Designing a minibinder against an IrrE N-terminal-like protein

The target is an IrrE N-terminal-like domain-containing protein from Eubacteriales.

Target sequence: MERLWNIIEKENIKVRYEDLSRAPERIHGLYLYDNRIGPLIILDQHLHSLHRLHRCVLAEEIGHFYTAARTNLLIAHTSANLKTMESQDELKAARWATDFLIPDNEFVKALEDGNHNCFDLADYFSVTEWFMYRKLEFFKIRFGDTELKFKGRDLFKTAMVHSNIKIS

Starting binder: LEEYVFKLLMLRYLSKQAHKLSKKQRKKLDKLQNELMRVILIIVANGVDDDDYEEFMEEVEEFIEEAMEAVNQ

Predicted complex (target, then binder):
Amino acid sequence: MERLWNIIEKENIKVRYEDLSRAPERIHGLYLYDNRIGPLIILDQHLHSLHRLHRCVLAEEIGHFYTAARTNLLIAHTSANLKTMESQDELKAARWATDFLIPDNEFVKALEDGNHNCFDLADYFSVTEWFMYRKLEFFKIRFGDTELKFKGRDLFKTAMVHSNIKIS
Amino acid sequence: LEEYVFKLLMLRYLSKQAHKLSKKQRKKLDKLQNELMRVILIIVANGVDDDDYEEFMEEVEEFIEEAMEAVNQ
């Protein structure tokens, strides 16, 4: 959390907490942008009691700040299933956020330390399971099985299978 | 600020159901969503009195009621 708040302060990003629970969908955060006024992040106030979800949602909103086009924009975040097709903008923000909270070298170390499934990995990094699923998918695309020469190679495949992420 | 954000979330929900809306309703939805987003950003940036936007918020609420009827058919 401190590293994320350092970015918020450094970039002068406005952040507000509001009750988002009245929405028809379960929404945890919003990213708003206007060319004249700049960015605004709105987080669900209930995130204060959900530390892992709070970290993940804030990291993705900051991901939008760094990766989204500078046009008038509204992006909402839900606990949506990762198997649905996502826009390129959502993928870019998620890639930034997962790389920030779960650096590739630390992910490899976690596999070598015996974390063999998405639940154990999510606990290791203090993130949600859906956030961990996204890291696993991005890591597979970036490196594939053949580009990783480490003790935990078979464990990576096991983590992907237990996470219901297709290995092929 | 909470009520403005809630209305924005309702307009977003309606955007995801746009296939159930008429072409005229979809055009108005896009307009109101952009205007409401800008209002929220202005309020946060400047601390503008909410009373300045009362008529706009009434227009948004009336549209939400109309569009929700179309979606819930």
């Amino acid at each position: 959390m401190e590293r994320l708040w350092n970015i918020i302060e450094k970039e002068n990003i406005k952040v507000r907490y509001e009750d988002l629970s009245r929405a028809p969908e379960r929404i945890h955060g919003l990213y708003l942008y206007d060319n004249r006024i700049g960015p605004l992040i709105i987080l669900d106030q209930h995130l204060h009691s959900l530390h892992r979800l709070h970290r993940c949602v804030l990291a993705e909103e900051i991901g939008h700040f760094y990766t989204a086009a500078r046009t008038n924009l509204l992006i909402a975040h839900t606990s949506a299933n990762l198997k649905t097709m996502e826009s390129q903008d959502e993928l870019k923000a998620a890639r930034w956020a997962t790389d920030f909270l779960i650096p590739d070298n630390e992910f490899v170390k976690a596999l070598e330390d015996g974390n063999h499934n998405c639940f154990d990995l999510a606990d290791y990094f203090s993130v949600t399971e859906w956030f961990m699923y996204r890291k696993l998918e991005f890591f597979k695309i970036r490196f594939g099985d053949t580009e990783l020469k480490f003790k935990g190679r078979d464990l990576f495949k096991t983590a992907m299978v237990h996470s219901n992420i297709k290995i092929s | 600020l909470e009520e403005y954000v809630f209305k924005l979330l309702m307009l977003r929900y309606l955007s995801k159901q746009a296939h159930k809306l008429s072409k005229k309703q979809r055009k108005k939805l896009d307009k109101l969503q952009n205007e409401l987003m800008r209002v929220i950003l202005i309020i946060v940036a400047n601390g503008v009195d909410d009373d300045d936007y009362e008529e706009f918020m009434e227009e948004v609420e009336e549209f939400i009621e109309e569009a929700m009827e179309a979606v819930n058919q």

All structures and changes in binding described here come from calculation, not experiment.

The starting binder is our reference. The first variant changes L to H at position 1, E to Q at position 3 and F to Q at position 6. Binder L1 rests against target E18, while E3 forms a salt bridge with target R22 and F6 lies against it. Predicted binding is weaker. H1 only grazes E18 and Q3 has no lasting contact, though Q6 stays against R22 and hydrogen-bonds to its backbone. The lost salt bridge may contribute, but no single mutation can be blamed.

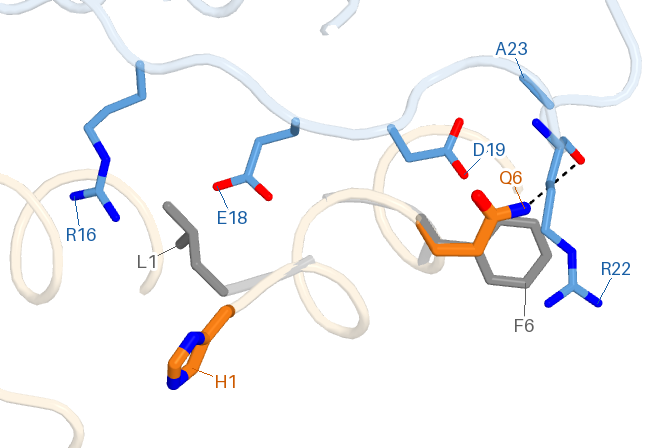
F to Q at position 6 and L to H at position 1 near target E18 and R22, with old side chains gray, new ones orange and target residues blue. Only one of the repeated predictions is pictured each time, with dashes for its possible hydrogen bonds; the text goes by what most predictions agree on, which may be fewer bonds.

Next comes I to V at position 40, where the isoleucine touches target L32. Predicted binding is essentially unchanged, and the reference stays. Valine still reaches L32, so the extra methyl group seems dispensable.

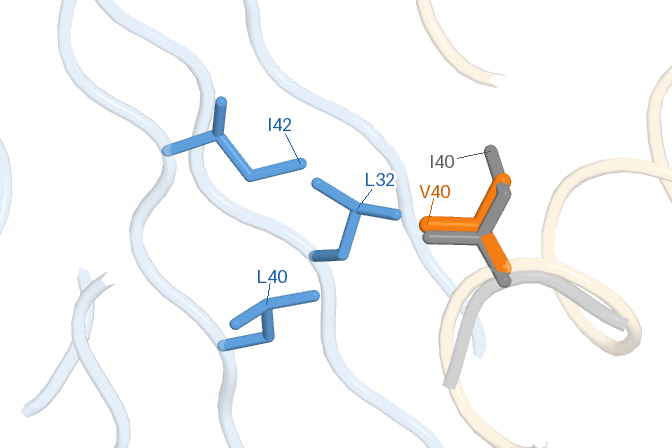
I to V at position 40, with target L32, L40 and I42.

Another variant combines F to Y at position 6, V to E at position 44 and A to K at position 45. F6 touches target R22, V44 meets target K14, R16 and L40, and A45 skims target K14 and I37. The calculation shows no preference, so none is kept. Y6 retains R22, E44 keeps L40 and forms a salt bridge with R16, and K45 reaches I37. Gains and losses may cancel.

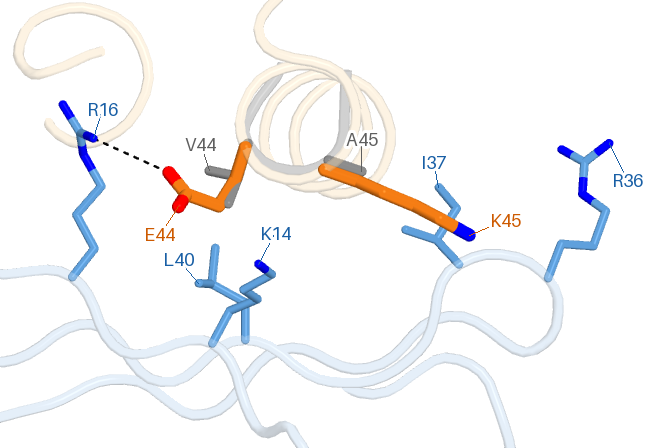
V to E at position 44 and A to K at position 45, with target K14, R16, I37 and L40.

Now take E to W at position 3, V to R at position 5 and I to Q at position 42. E3 pairs with target R22, V5 lightly brushes target E18, L20, L30 and I42, and binder I42 touches target I37. This variant is strongly disfavored by the calculation. It cannot be placed reliably on the target, so contacts offer no explanation. One possibility is that a long, charged arginine fits poorly among the mostly nonpolar neighbors of position 5.

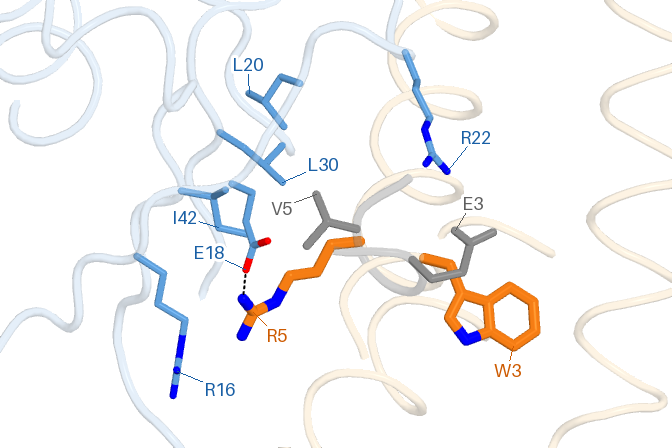
V to R at position 5 and E to W at position 3, with target E18, L20, R22 and L30.

Consider E to L at position 2, Y to M at position 13 and L to F at position 41. E2 sits near the like charges of target E18 and D19, Y13 touches target P24, and L41 nestles among target L32, D34, I37 and L40. The variant is predicted to bind much more weakly. L2 lies against E18 and D19, M13 adds target E25, and F41 adds target Y33, but binder K16 and I42 lose their packing. The larger ring may displace its neighbors, though its effect is not isolated.

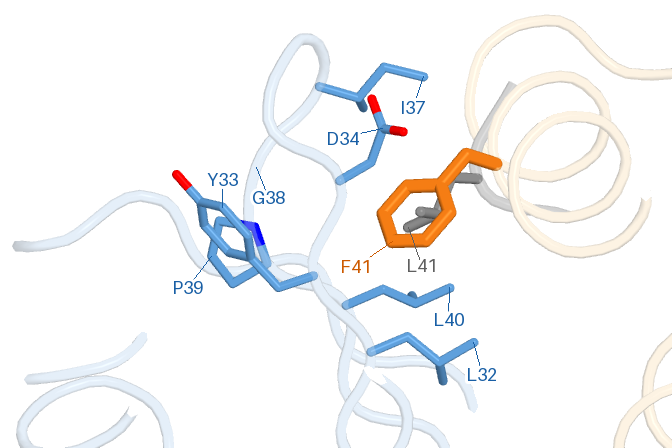
L to F at position 41, with target L32, Y33, D34, I37 and L40.

E to D at position 2 shortens the acid beside target E18 and D19. Predicted binding holds level, and E2 stays. D2 gains a salt bridge with target R22 but remains near E18, where repulsion may offset the benefit.

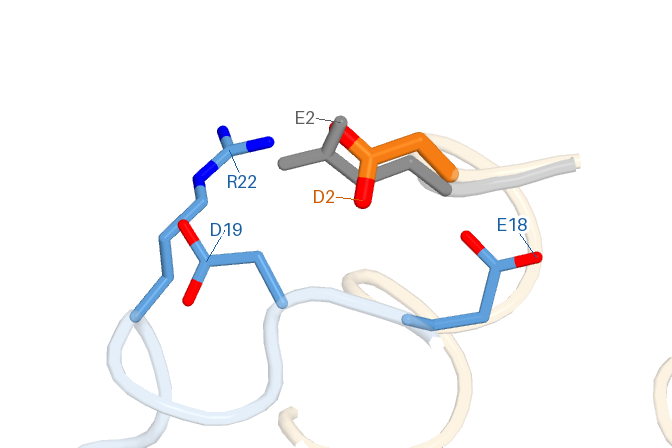
E to D at position 2, with target E18, D19 and R22.

Y to L at position 13 replaces the ring resting on target P24. This mutation is predicted to weaken binding. Leucine still touches P24, but aromatic faces often stack well on proline, and a branched side chain probably covers it less effectively.

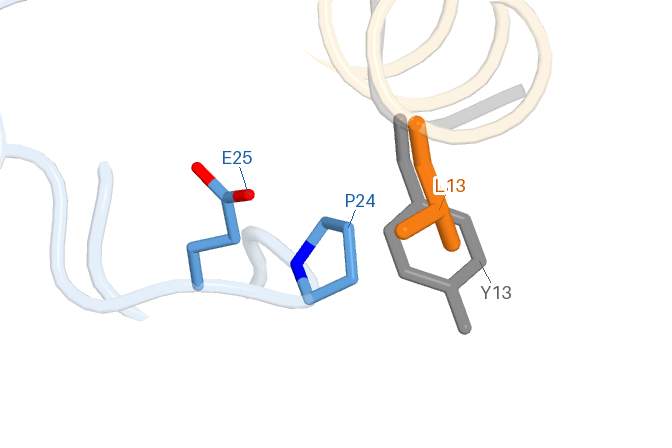
Y to L at position 13, with target P24 and E25.

The next variant joins E to D at position 2, L to I at position 9 and K to H at position 16. E2 neighbors target E18 and D19, L9 sits among target L20, A23, I27 and L30, and K16 forms a salt bridge with target E25. It is disfavored by the calculation. I9 keeps only A23 and I27, H16 scarcely reaches E25, and D2 grazes E18. Since D2 alone is neutral, the cost likely arises at position 9, position 16 or both.

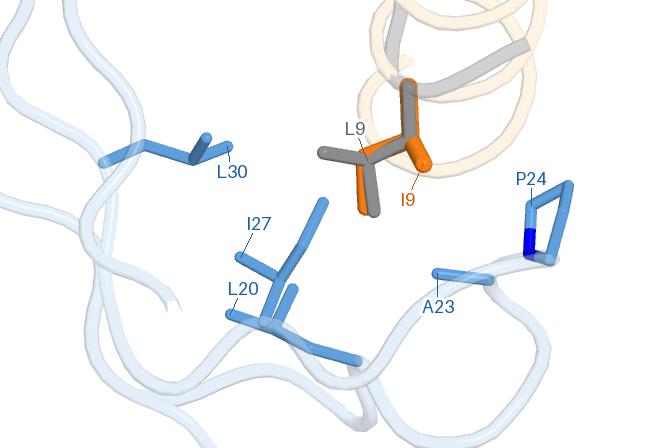
L to I at position 9, with target L20, A23, I27 and L30.

M to Y at position 37 alters a residue lying across target L32, N72, L73 and L74. Predicted binding is about the same, so methionine remains. Tyrosine keeps L32 and L74 and hydrogen-bonds to the backbone of target Y33, perhaps compensating for the packing it gives up.

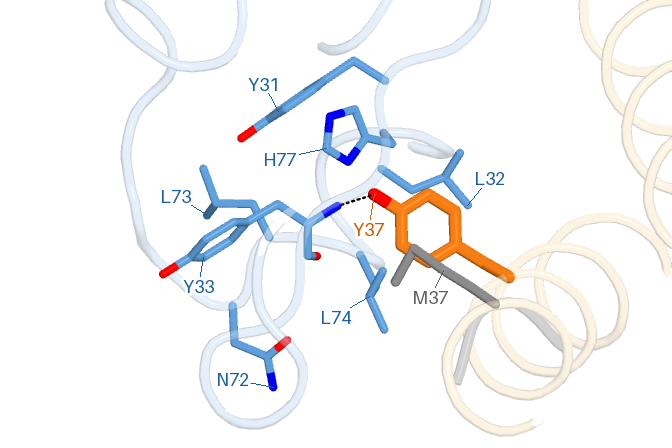
M to Y at position 37, with target L32, Y33, N72, L73 and L74.

A to H at position 45 enlarges a side chain that hardly reaches target K14 and I37. The variant is predicted to bind more tightly and becomes the reference. H45 settles against target K14, I37, G38 and P39 and hydrogen-bonds to the P39 backbone. Its ring appears to fill space that alanine leaves empty while supplying a polar partner, which lysine here did not.

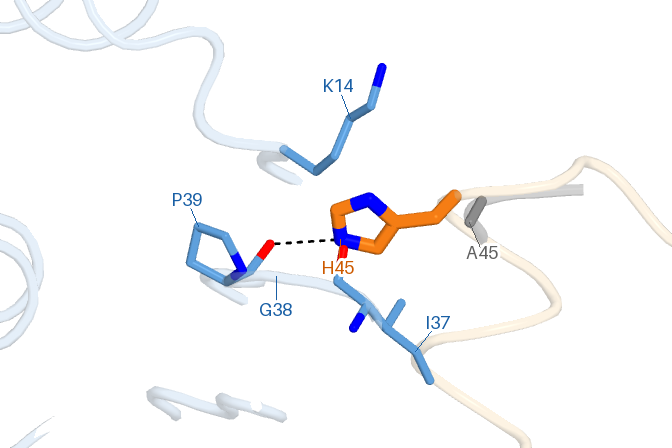
A to H at position 45, with target K14, I37, G38 and P39.

On this reference, E to K at position 3 reverses the charge paired with target R22. The calculation finds little difference, and E3 is retained. K3 makes no persistent contact, which suggests that the salt bridge contributes little. The first variant's loss may therefore owe more to positions 1 and 6.

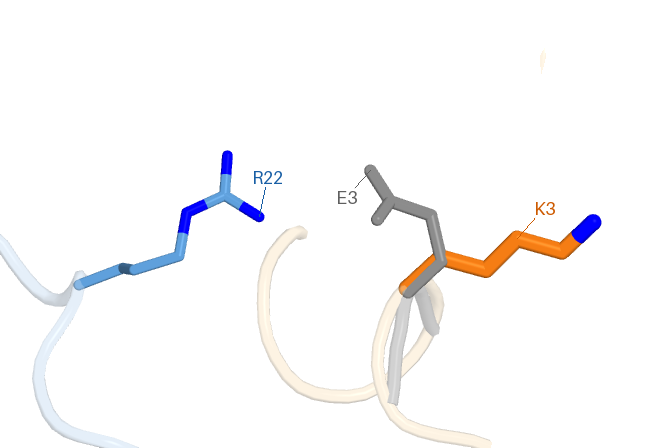
E to K at position 3, with target R22.

Now combine R to H at position 12, L to T at position 36 and V to A at position 39. R12 forms a salt bridge with target E25 and touches target A76, while L36 and V39 have no stable target contacts. Predicted binding is stronger, and all three mutations join H45 in the reference. H12 keeps A76 but loses the bridge, T36 and A39 remain off the interface, and binder L8 now reaches target L32. The helices may seat better, but the contacts do not reveal which mutation is responsible.

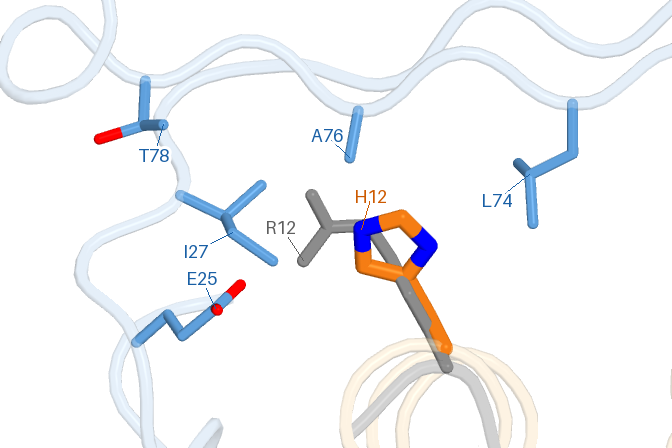
R to H at position 12, with target E25 and A76.

Next are L to H at position 9, R to Y at position 38 and L to F at position 41. L9 occupies the patch around target L20 and L30, R38 forms a salt bridge with target D34, and L41 lies among target L32, Y33, D34, I37 and L40. Together they are predicted to weaken binding greatly. H9 hydrogen-bonds to the target E25 backbone but loses L30, Y38 only brushes target D34 and R36, and F41 keeps the same partners. Polarity at position 9, the lost bridge and crowding at position 41 are all plausible causes.

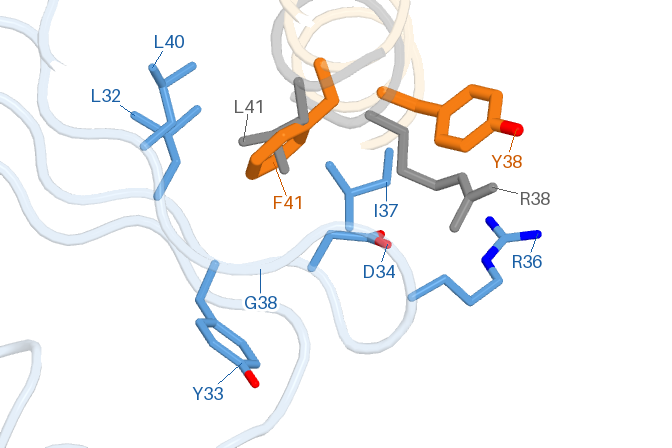
L to F at position 41 and R to Y at position 38, with target L32, D34, R36 and I37.

Q to S at position 73 changes the binder's terminal residue, which has no regular contact with the target. Predicted binding barely moves, and the reference stands. Serine makes no lasting contact either, which probably explains the result.

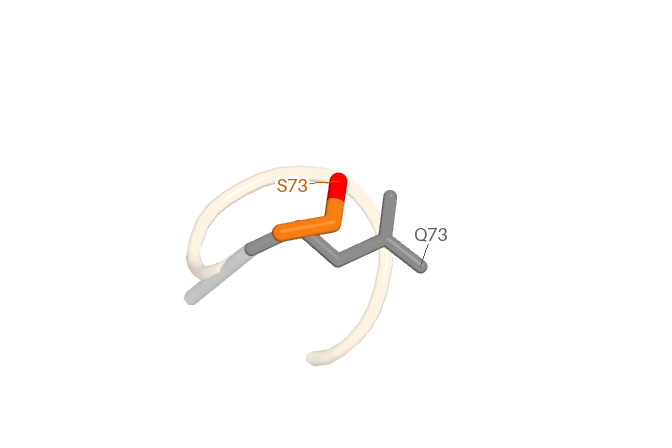
Q to S at position 73, with no target residue close enough to draw.

L to D at position 9 replaces the leucine among target L20, A23, I27 and L30. Predicted binding is far weaker, so leucine stays. D9 keeps only I27 of these and meets target P24 and E25, hydrogen-bonding to the E25 backbone close to that residue's negative charge. Binder Y13, K16 and Q33 lose their packing. The nonpolar patch probably cannot accommodate a charge, and the disturbance seems to spread.

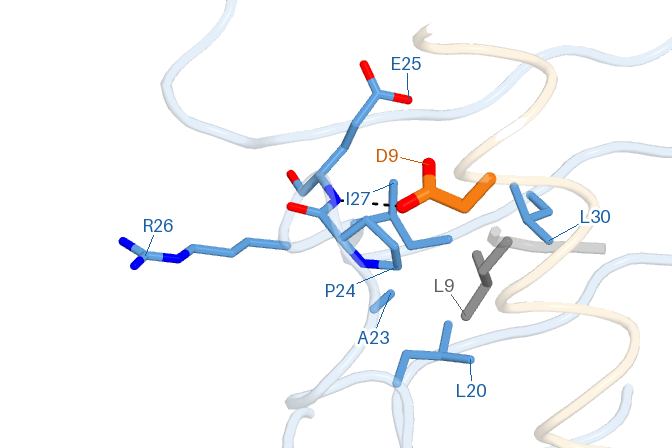
L to D at position 9, with target L20, E25, I27 and L30.

The best design carries H12, T36, A39 and H45. It has a confidently modelled interface and is predicted to bind much more tightly than the starting binder.

Final sequence: LEEYVFKLLMLHYLSKQAHKLSKKQRKKLDKLQNETMRAILIIVHNGVDDDDYEEFMEEVEEFIEEAMEAVNQ

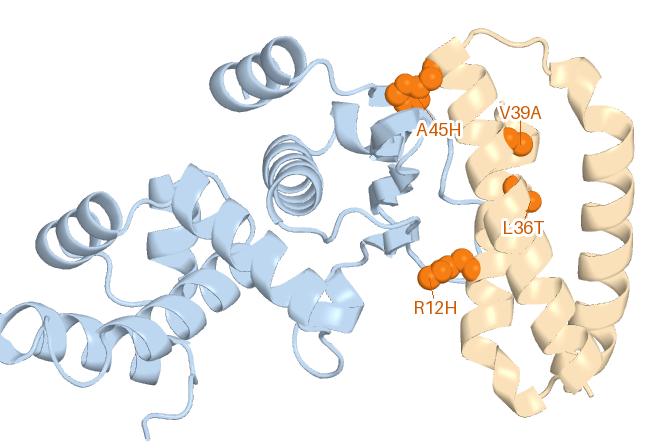
The final complex, with the target pale blue, the binder pale orange and side chains that differ from the start as orange spheres.

The predictions favor a binder with a nonpolar center spread over two helices. On the first, they favor leucine at position 9 against target L20, A23, I27 and L30, and an aromatic ring at position 13 against target P24. On the second, they favor histidine at position 45, which both packs and reaches the target P39 backbone. Leucine at position 41 and the salt bridges from K16 and R38 look worth keeping, as does the set of H12, T36 and A39, though this evidence comes only from combined mutations.

Position 37 accepts methionine or tyrosine, position 40 accepts isoleucine or valine, and salt bridges to target R22 seem to matter little. The clearest thing to avoid is an acid at position 9. Histidine there, phenylalanine at position 41 and arginine at position 5 are also suspect, although none is tested alone.